# A helical minibinder against a Streptomyces peptidoglycan binding-like domain

A tryptophan, set in a helix alongside small residues and a tyrosine, was the landmark of this site on a peptidoglycan binding-like domain-containing protein from Streptomyces. Nothing here was measured; structures and binding effects alike were computed.

Target sequence: MFLNRTLRAAVPVALAAVTALGLNLSAAPSASANVNDGYVSGSGAFGDDWDDEGTLGQGYPATYSNATCLWQKVLYADGYLSTAQVDGVFGSTTWAATYNWQHDRNLEADGIVGKKTFTRAGDRLRDQTGDGKVDTYDGTKYDISVSRDSSGRYTFAQGGRNHVASYTKRTCR

Starting binder, 78 residues: MNLNYKNMTKEEFQEILEILKEFIEERDLEILKVPKEIIYELIKVFLEFGKEDTPEFLELVEVFQEFVKVRKELKAAQ

The predicted pose of the binder on its target:
Amino acid sequence: MFLNRTLRAAVPVALAAVTALGLNLSAAPSASANVNDGYVSGSGAFGDDWDDEGTLGQGYPATYSNATCLWQKVLYADGYLSTAQVDGVFGSTTWAATYNWQHDRNLEADGIVGKKTFTRAGDRLRDQTGDGKVDTYDGTKYDISVSRDSSGRYTFAQGGRNHVASYTKRTCR
Amino acid sequence: MNLNYKNMTKEEFQEILEILKEFIEERDLEILKVPKEIIYELIKVFLEFGKEDTPEFLELVEVFQEFVKVRKELKAAQ
């Protein structure tokens, strides 16, 4: 019945070790530029949430990822991709759509989603319901629903499912 | 270069690609004078007409990616 302090302390350490091993088996390293556990994320006021996100592009760590899928949702919302092209794979079509998205916004058009490109897209994040929580990307052609989960990670819908915007995992289709 | 990209022949398209490839290969400063609109308008035509699965579009994107890279490198060296 009465556990000593040493036994009680050992249980949390053992659980932490098991959890860490499980995370290592299921998770890849985060994208190079993001500091929040490999996700598109933010905290507090959402106005600067996308100002410090990792790079997306062909040949980058996040080429196959839900972060790429979120970017493709932005391209869809702004009229550069169809929904069938939102698949979490940064390929030639996504490169071309990104290039034209950048050109139309007077950014350096290189087809790579860097700091300036991600920041510019973040300027379209909205709280349409007025509850203080981000709920929308305000696209030029379509609005799309986005939100932050309890850890500040961006979530979005695609293909009838919700996805978390991981730089390393791809559930989007 | 103000071609009508919607009515471009296959031969005209290939000629544009060969010129861009030559600029890339030579790393010629003339690459800095190529209008930015060429890449934009060609992409717009291919995406608008649903031609993104074609070998022509895939070749175009490969050429454009290298063109943009080399142009950026040459501009930074100026």

At the start, the binder's second helix lay against target Ala96, Tyr99, Asn100, His103 and Asp104, while its third covered target Trp95. Each candidate was made from the best design so far, the incumbent, and compared with it. All mutations were in the binder.

## 1. Glu52→Asp

Per the model, Glu52→Asp probably boosted affinity. In this loop, glutamate had hydrogen-bonded to target Gln85 and rested against Thr93. Aspartate, one methylene shorter, hydrogen-bonded to both. The pose shifted, bringing binder Phe57 onto target Ser92 and Thr93 and taking binder Val68 off target Trp95. The shorter reach plausibly suited this polar patch, and the candidate became the incumbent.

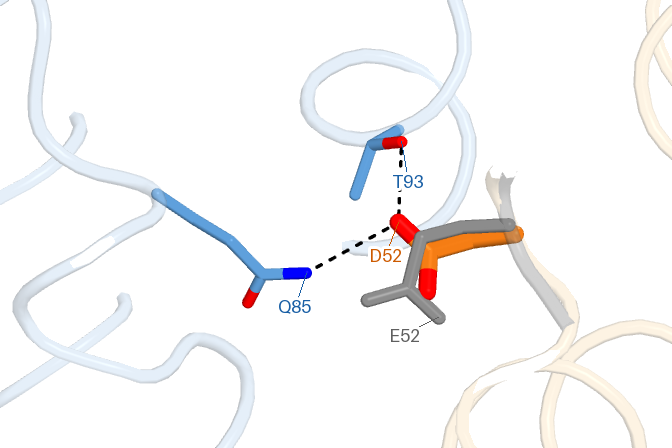
Glu52→Asp beside target Gln85 and Thr93, with the old binder laid onto the new pose, the old side chain gray, the new one orange and target residues blue. Only one of the repeated predictions is pictured each time, with dashes for its possible hydrogen bonds; the text goes by what most predictions agree on, which may be fewer bonds.

## 2. Met1→Glu + Ile43→Arg

For Met1→Glu + Ile43→Arg, the computed verdict was severely detrimental. No reliable placement of the binder emerged. Its Met1 had made no lasting contact, whereas Ile43, in helix 2, had nestled among target Ala96, Tyr99 and Asn100. Burying a long, charged arginine there was the likelier problem, though the two mutations were not separated.

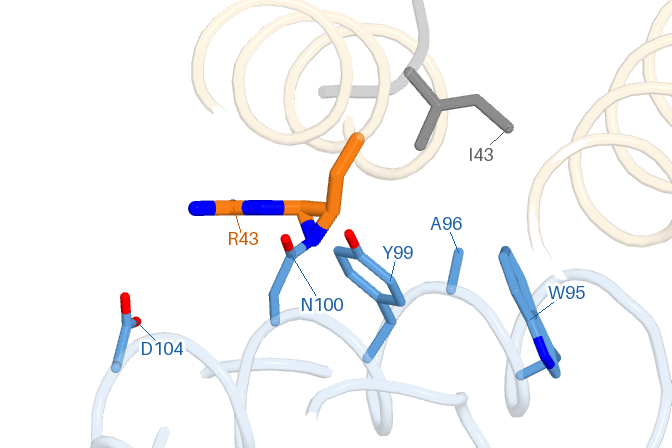
Ile43→Arg with target Trp95, Ala96, Tyr99, Asn100 and Asp104.

## 3. Ile16→Val + Phe57→Arg

Binding was modelled for Ile16→Val + Phe57→Arg, and the pair hurt it badly. Phe57, in helix 3, had covered target Ser92, Thr93 and Ala96; arginine offered only a hydrogen bond to Thr93. As the binder moved, its Asp52 lost both hydrogen bonds and its Glu22 lost a salt bridge to target Arg8. New packing, including the previously unengaged position 16 of helix 1 against target Leu3, did not compensate. I suspected the missing ring, but this candidate alone could not assign blame.

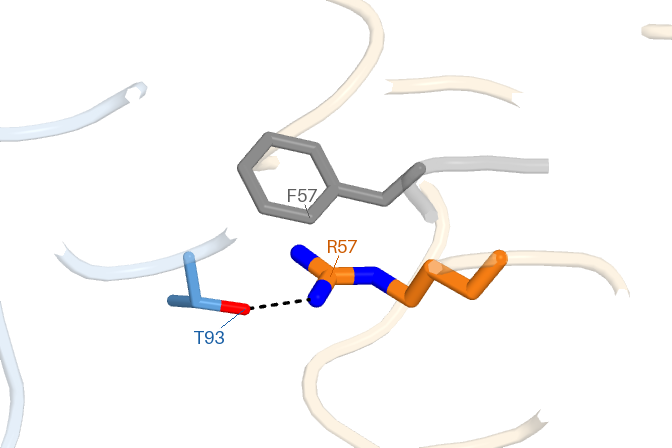
Phe57→Arg beside target Thr93, with the old binder superposed on the new pose.

## 4. Asp28→Asn

My read on the prediction for Asp28→Asn was a probable loss in affinity. Neither side chain held a steady target contact from this loop, yet the pose changed and binder Glu22 parted from target Arg8. Removing the charge may have acted indirectly; local contacts offered no explanation.

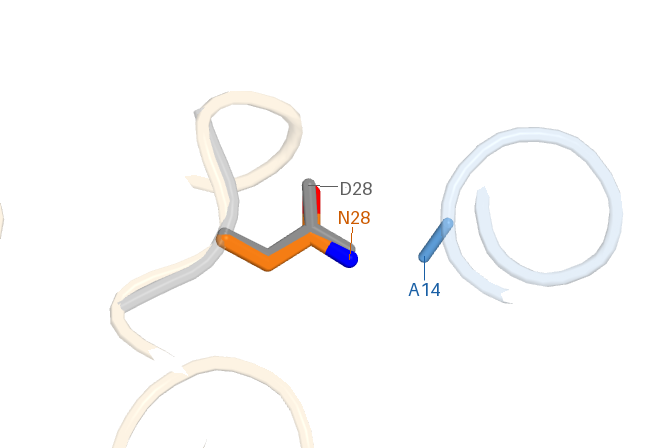
Asp28→Asn with target Ala14, the old binder overlaid on the new pose.

## 5. Asn4→Asp + Phe49→Gln

Asn4→Asp + Phe49→Gln seemed to enhance predicted affinity. Neither position 4, in the opening loop, nor position 49, in helix 2, engaged the target consistently before or after. The binder repositioned, but the contacts did not account for the gain, and neither mutation could be credited alone. Both joined Asp52 in the new incumbent.

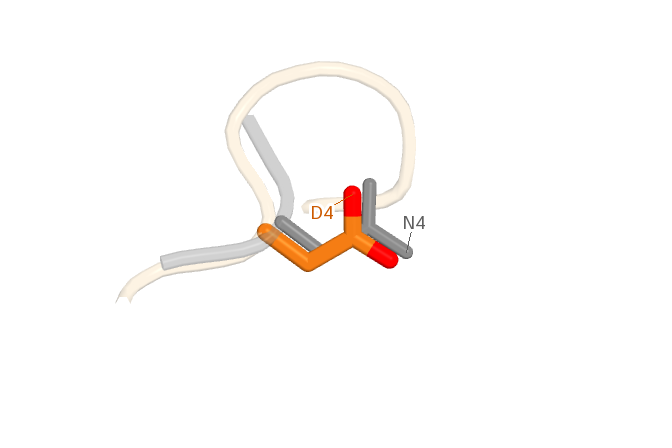
Asn4→Asp, with the old binder laid onto the new pose and no target residue near enough to draw.

## 6. Glu15→Leu

According to the model, Glu15→Leu probably did not alter affinity. The helix 1 glutamate had leaned on target Phe2, and in the shifted pose leucine found no regular partner. That contact was apparently worth little, and the incumbent stayed.

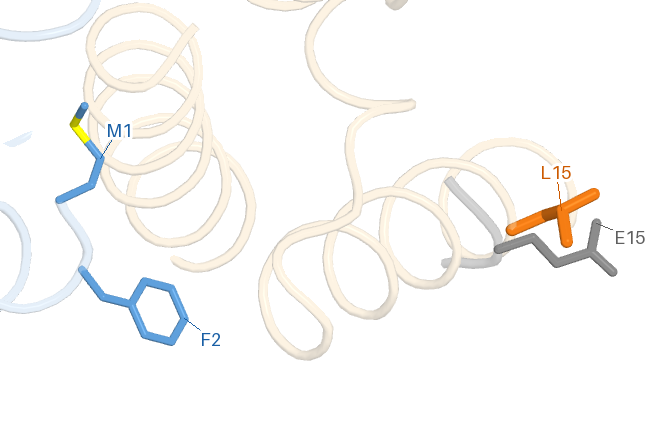
Glu15→Leu near target Met1 and Phe2.

## 7. Glu15→Trp

The Glu15→Trp candidate came out as inconsequential for predicted binding. With the pose altered, the indole lay against target Leu3, Leu7 and Val11, replacing the contact with Phe2. Those are natural partners for a large hydrophobic ring, but more contact did not make a better design, and Glu15 was retained.

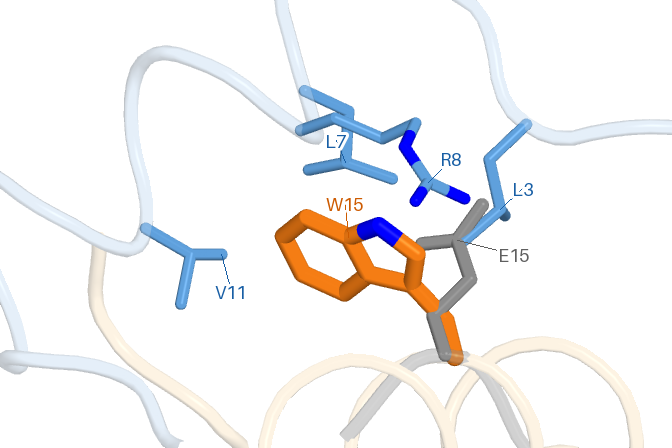
Glu15→Trp among target Leu3, Leu7, Arg8 and Val11, the old binder superposed on the new pose.

## 8. Tyr40→Asp

When binding was computed for Tyr40→Asp, it suffered greatly. From helix 2, tyrosine had spread across target Asn100, His103 and Asp104, hydrogen-bonding to Asp104 and making a backbone hydrogen bond with Asn100. Aspartate held on only to His103 and put a negative charge beside Asp104. Lost coverage and repulsion probably both mattered, and a new salt bridge from binder Lys44 to target Asp104 did not rescue the shifted complex.

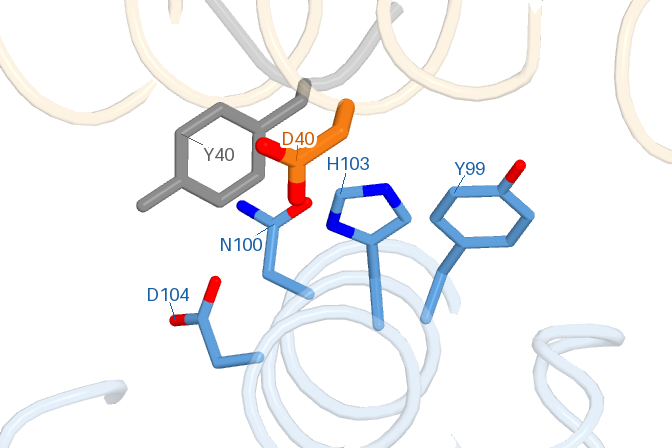
Tyr40→Asp facing target Tyr99, Asn100, His103 and Asp104.

## 9. Ile19→Met

I read Ile19→Met as probably making no real difference to modelled affinity. Isoleucine, in helix 1, had touched target Phe2; after the pose adjusted, methionine had no persistent contact. As with position 15, leaving Phe2 appeared to cost little. The mutation was not kept.

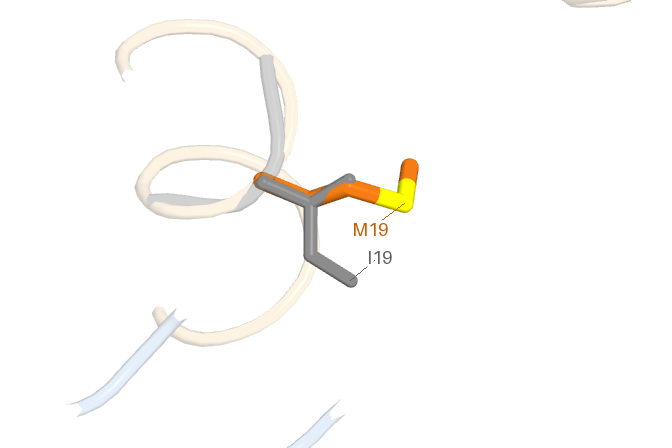
Ile19→Met, with the old binder overlaid on the new pose and no target residue close enough to show.

## 10. Ile43→Lys

Ile43→Lys appeared to diminish predicted affinity sharply. The fit against target Ala96, Tyr99 and Asn100 gave way to a complex that could not be placed with confidence. This time the mutation stood alone. Together with the arginine result, it suggested that this spot needed compact hydrophobic packing and could not accommodate a long, positive side chain.

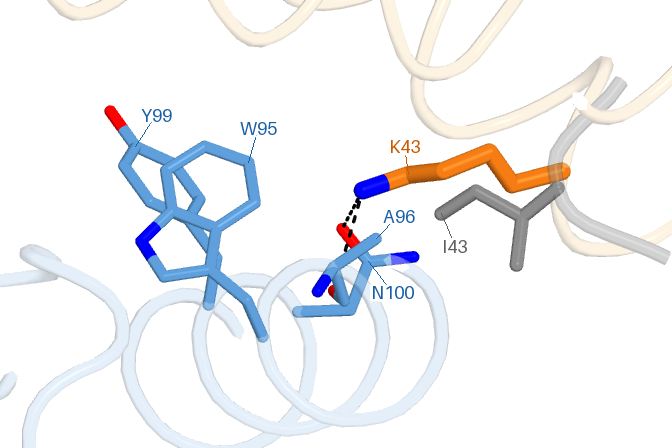
Ile43→Lys with target Trp95, Ala96, Tyr99 and Asn100.

## 11. Phe57→Ser

Per the model, Phe57→Ser probably lowered affinity. Serine kept none of the ring's contacts with target Ser92, Thr93 and Ala96. The binder resettled, its Phe46 and Leu47 meeting target Ala96, while its Asp52 let go of target Gln85 and Thr93. Both candidates lacking Phe57 lost those hydrogen bonds, so the ring may also have held the neighbouring loop in register.

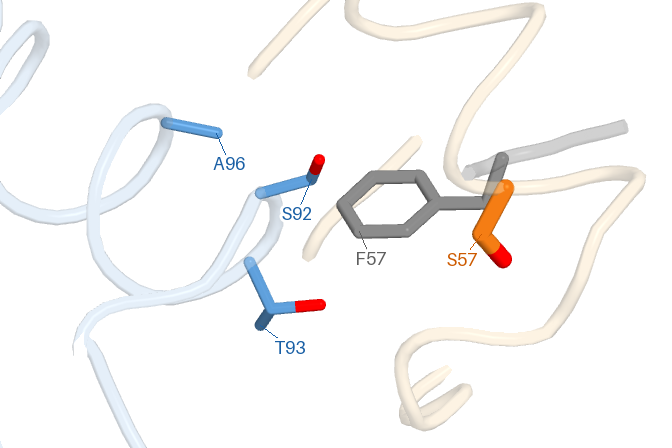
Phe57→Ser opposite target Ser92, Thr93 and Ala96.

## 12. Glu25→Lys

The computed verdict on Glu25→Lys was neutral. The pose moved, but this helix 1 position had no stable target contact with either charge, which probably explained the indifference. The incumbent was unchanged.

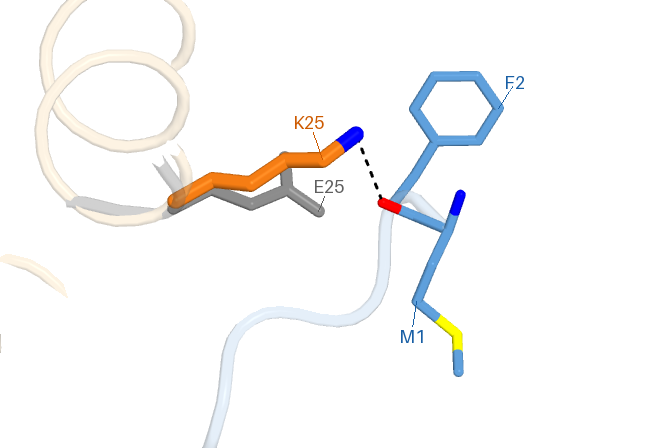
Glu25→Lys with target Met1 and Phe2, the old binder laid onto the new pose.

## 13. Phe64→Gly

Binding was calculated for Phe64→Gly, and the mutation helped. The helix 3 phenylalanine had pressed against target Trp95, which glycine hardly grazed. In the new pose, binder Phe23 reached target Val11, binder Lys36 made a backbone hydrogen bond with target Tyr99, and binder Glu37 hydrogen-bonded to target His103. A salt bridge between binder Lys72 and target Glu108 was lost.

Giving up an aromatic contact and putting glycine in a helix would ordinarily both be costly. Here, I inferred, removing bulk let the binder settle better elsewhere. This candidate became the incumbent.

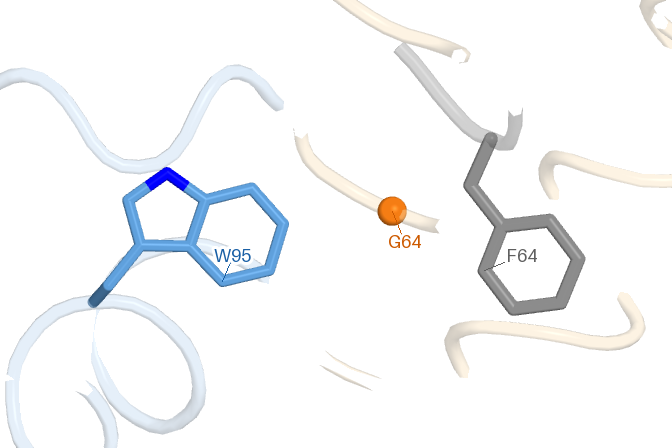
Phe64→Gly beside target Trp95.

## 14. Asp52→Ser

My reading of Asp52→Ser was that predicted affinity probably stayed about the same. Serine preserved the hydrogen bonds to target Gln85 and Thr93, along with the packing against Thr93. That argued for short reach and hydrogen bonding as the requirement, with the charge optional. Asp52 remained in the incumbent.

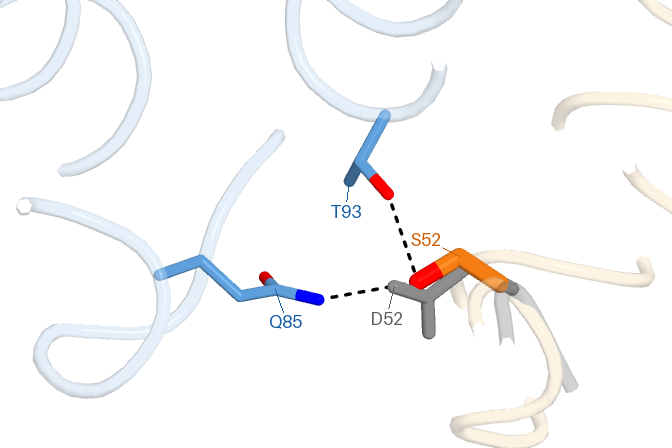
Asp52→Ser with target Gln85 and Thr93.

## 15. Tyr40→Gln

Tyr40→Gln seemed to weaken modelled affinity drastically. Glutamine still touched target Asn100 and His103 and hydrogen-bonded to His103 and Asp104, but the backbone bond with Asn100 and the packing against Asp104 disappeared. The accompanying shift separated binder Glu22, Glu37 and Leu47 from target Arg8, His103 and Ala97, respectively, at least in their salt bridge, hydrogen bond and packing. Since a neutral replacement also fared badly, repulsion was unlikely to be the whole story at position 40; the broad ring probably mattered.

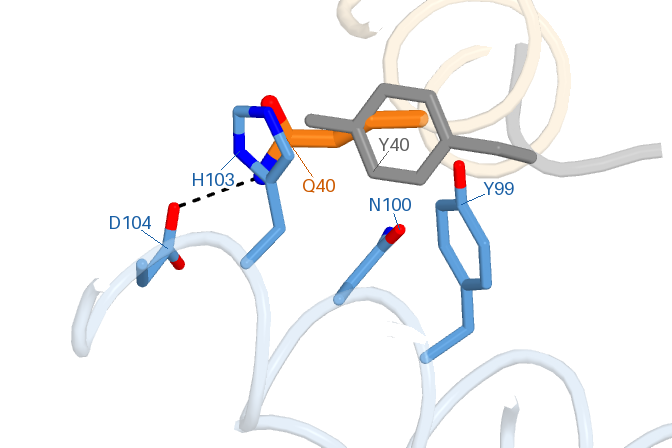
Tyr40→Gln facing target Tyr99, Asn100, His103 and Asp104.

## 16. Asp52→Leu

By the model's account, Asp52→Leu probably reduced affinity. Leucine, whose side chain cannot hydrogen-bond, only brushed target Gln85 and Thr93. The pose shifted, and binder Glu22, Glu37 and Leu47 lost the same interactions as in the preceding candidate. This fitted a preference for a short polar residue, and the incumbent stood.

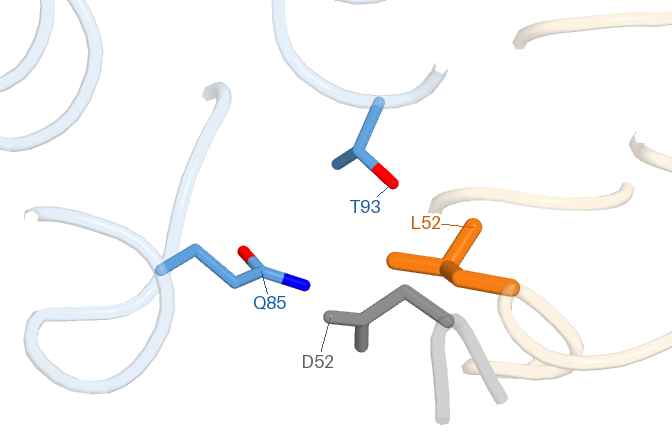
Asp52→Leu beside target Gln85 and Thr93.

## The resulting design

The best design was candidate 13, carrying Asn4→Asp + Phe49→Gln + Glu52→Asp + Phe64→Gly. It ranked far above the start, and its interface was predicted with confidence.

Final sequence: MNLDYKNMTKEEFQEILEILKEFIEERDLEILKVPKEIIYELIKVFLEQGKDDTPEFLELVEVGQEFVKVRKELKAAQ

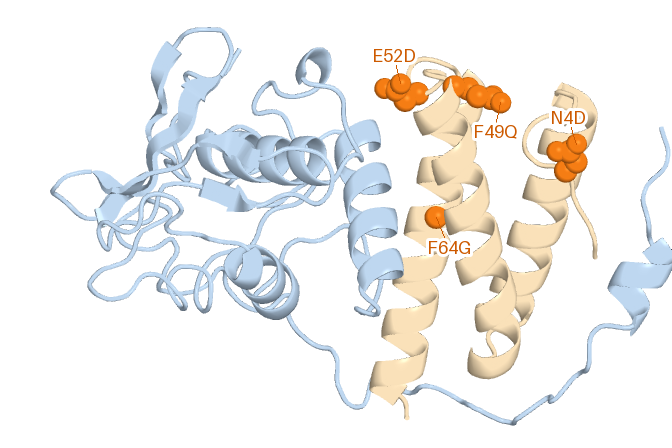
The whole final complex, with the target pale blue, the binder pale orange and side chains differing from the start as orange spheres.

## What this target wants

The predictions favored three anchors along the target helix bearing Trp95. Binder Tyr40 supplied a hydrogen-bonding aromatic across target Asn100, His103 and Asp104. Binder Ile43 fitted a compact hydrophobe among target Ala96, Tyr99 and Asn100, and binder Phe57 laid a ring over target Ser92, Thr93 and Ala96.

They also favored aspartate or serine at binder position 52, bonding to target Gln85 and Thr93. At binder position 64, opposite target Trp95, glycine was preferred to phenylalanine, although other small residues went untested. Salt bridges from binder Glu22 to target Arg8, and from binder Arg71 and Lys75 to target Glu108, completed the modelled interface but were never probed directly.

Single mutations in helix 1 offered little, while positions without direct contact sometimes mattered, as with the predicted preference for keeping binder Asp28. The binder changes to avoid, on these predictions, were a positive charge at 43, a polar or charged substitute for the ring at 40 or 57, and a hydrophobic side chain at 52.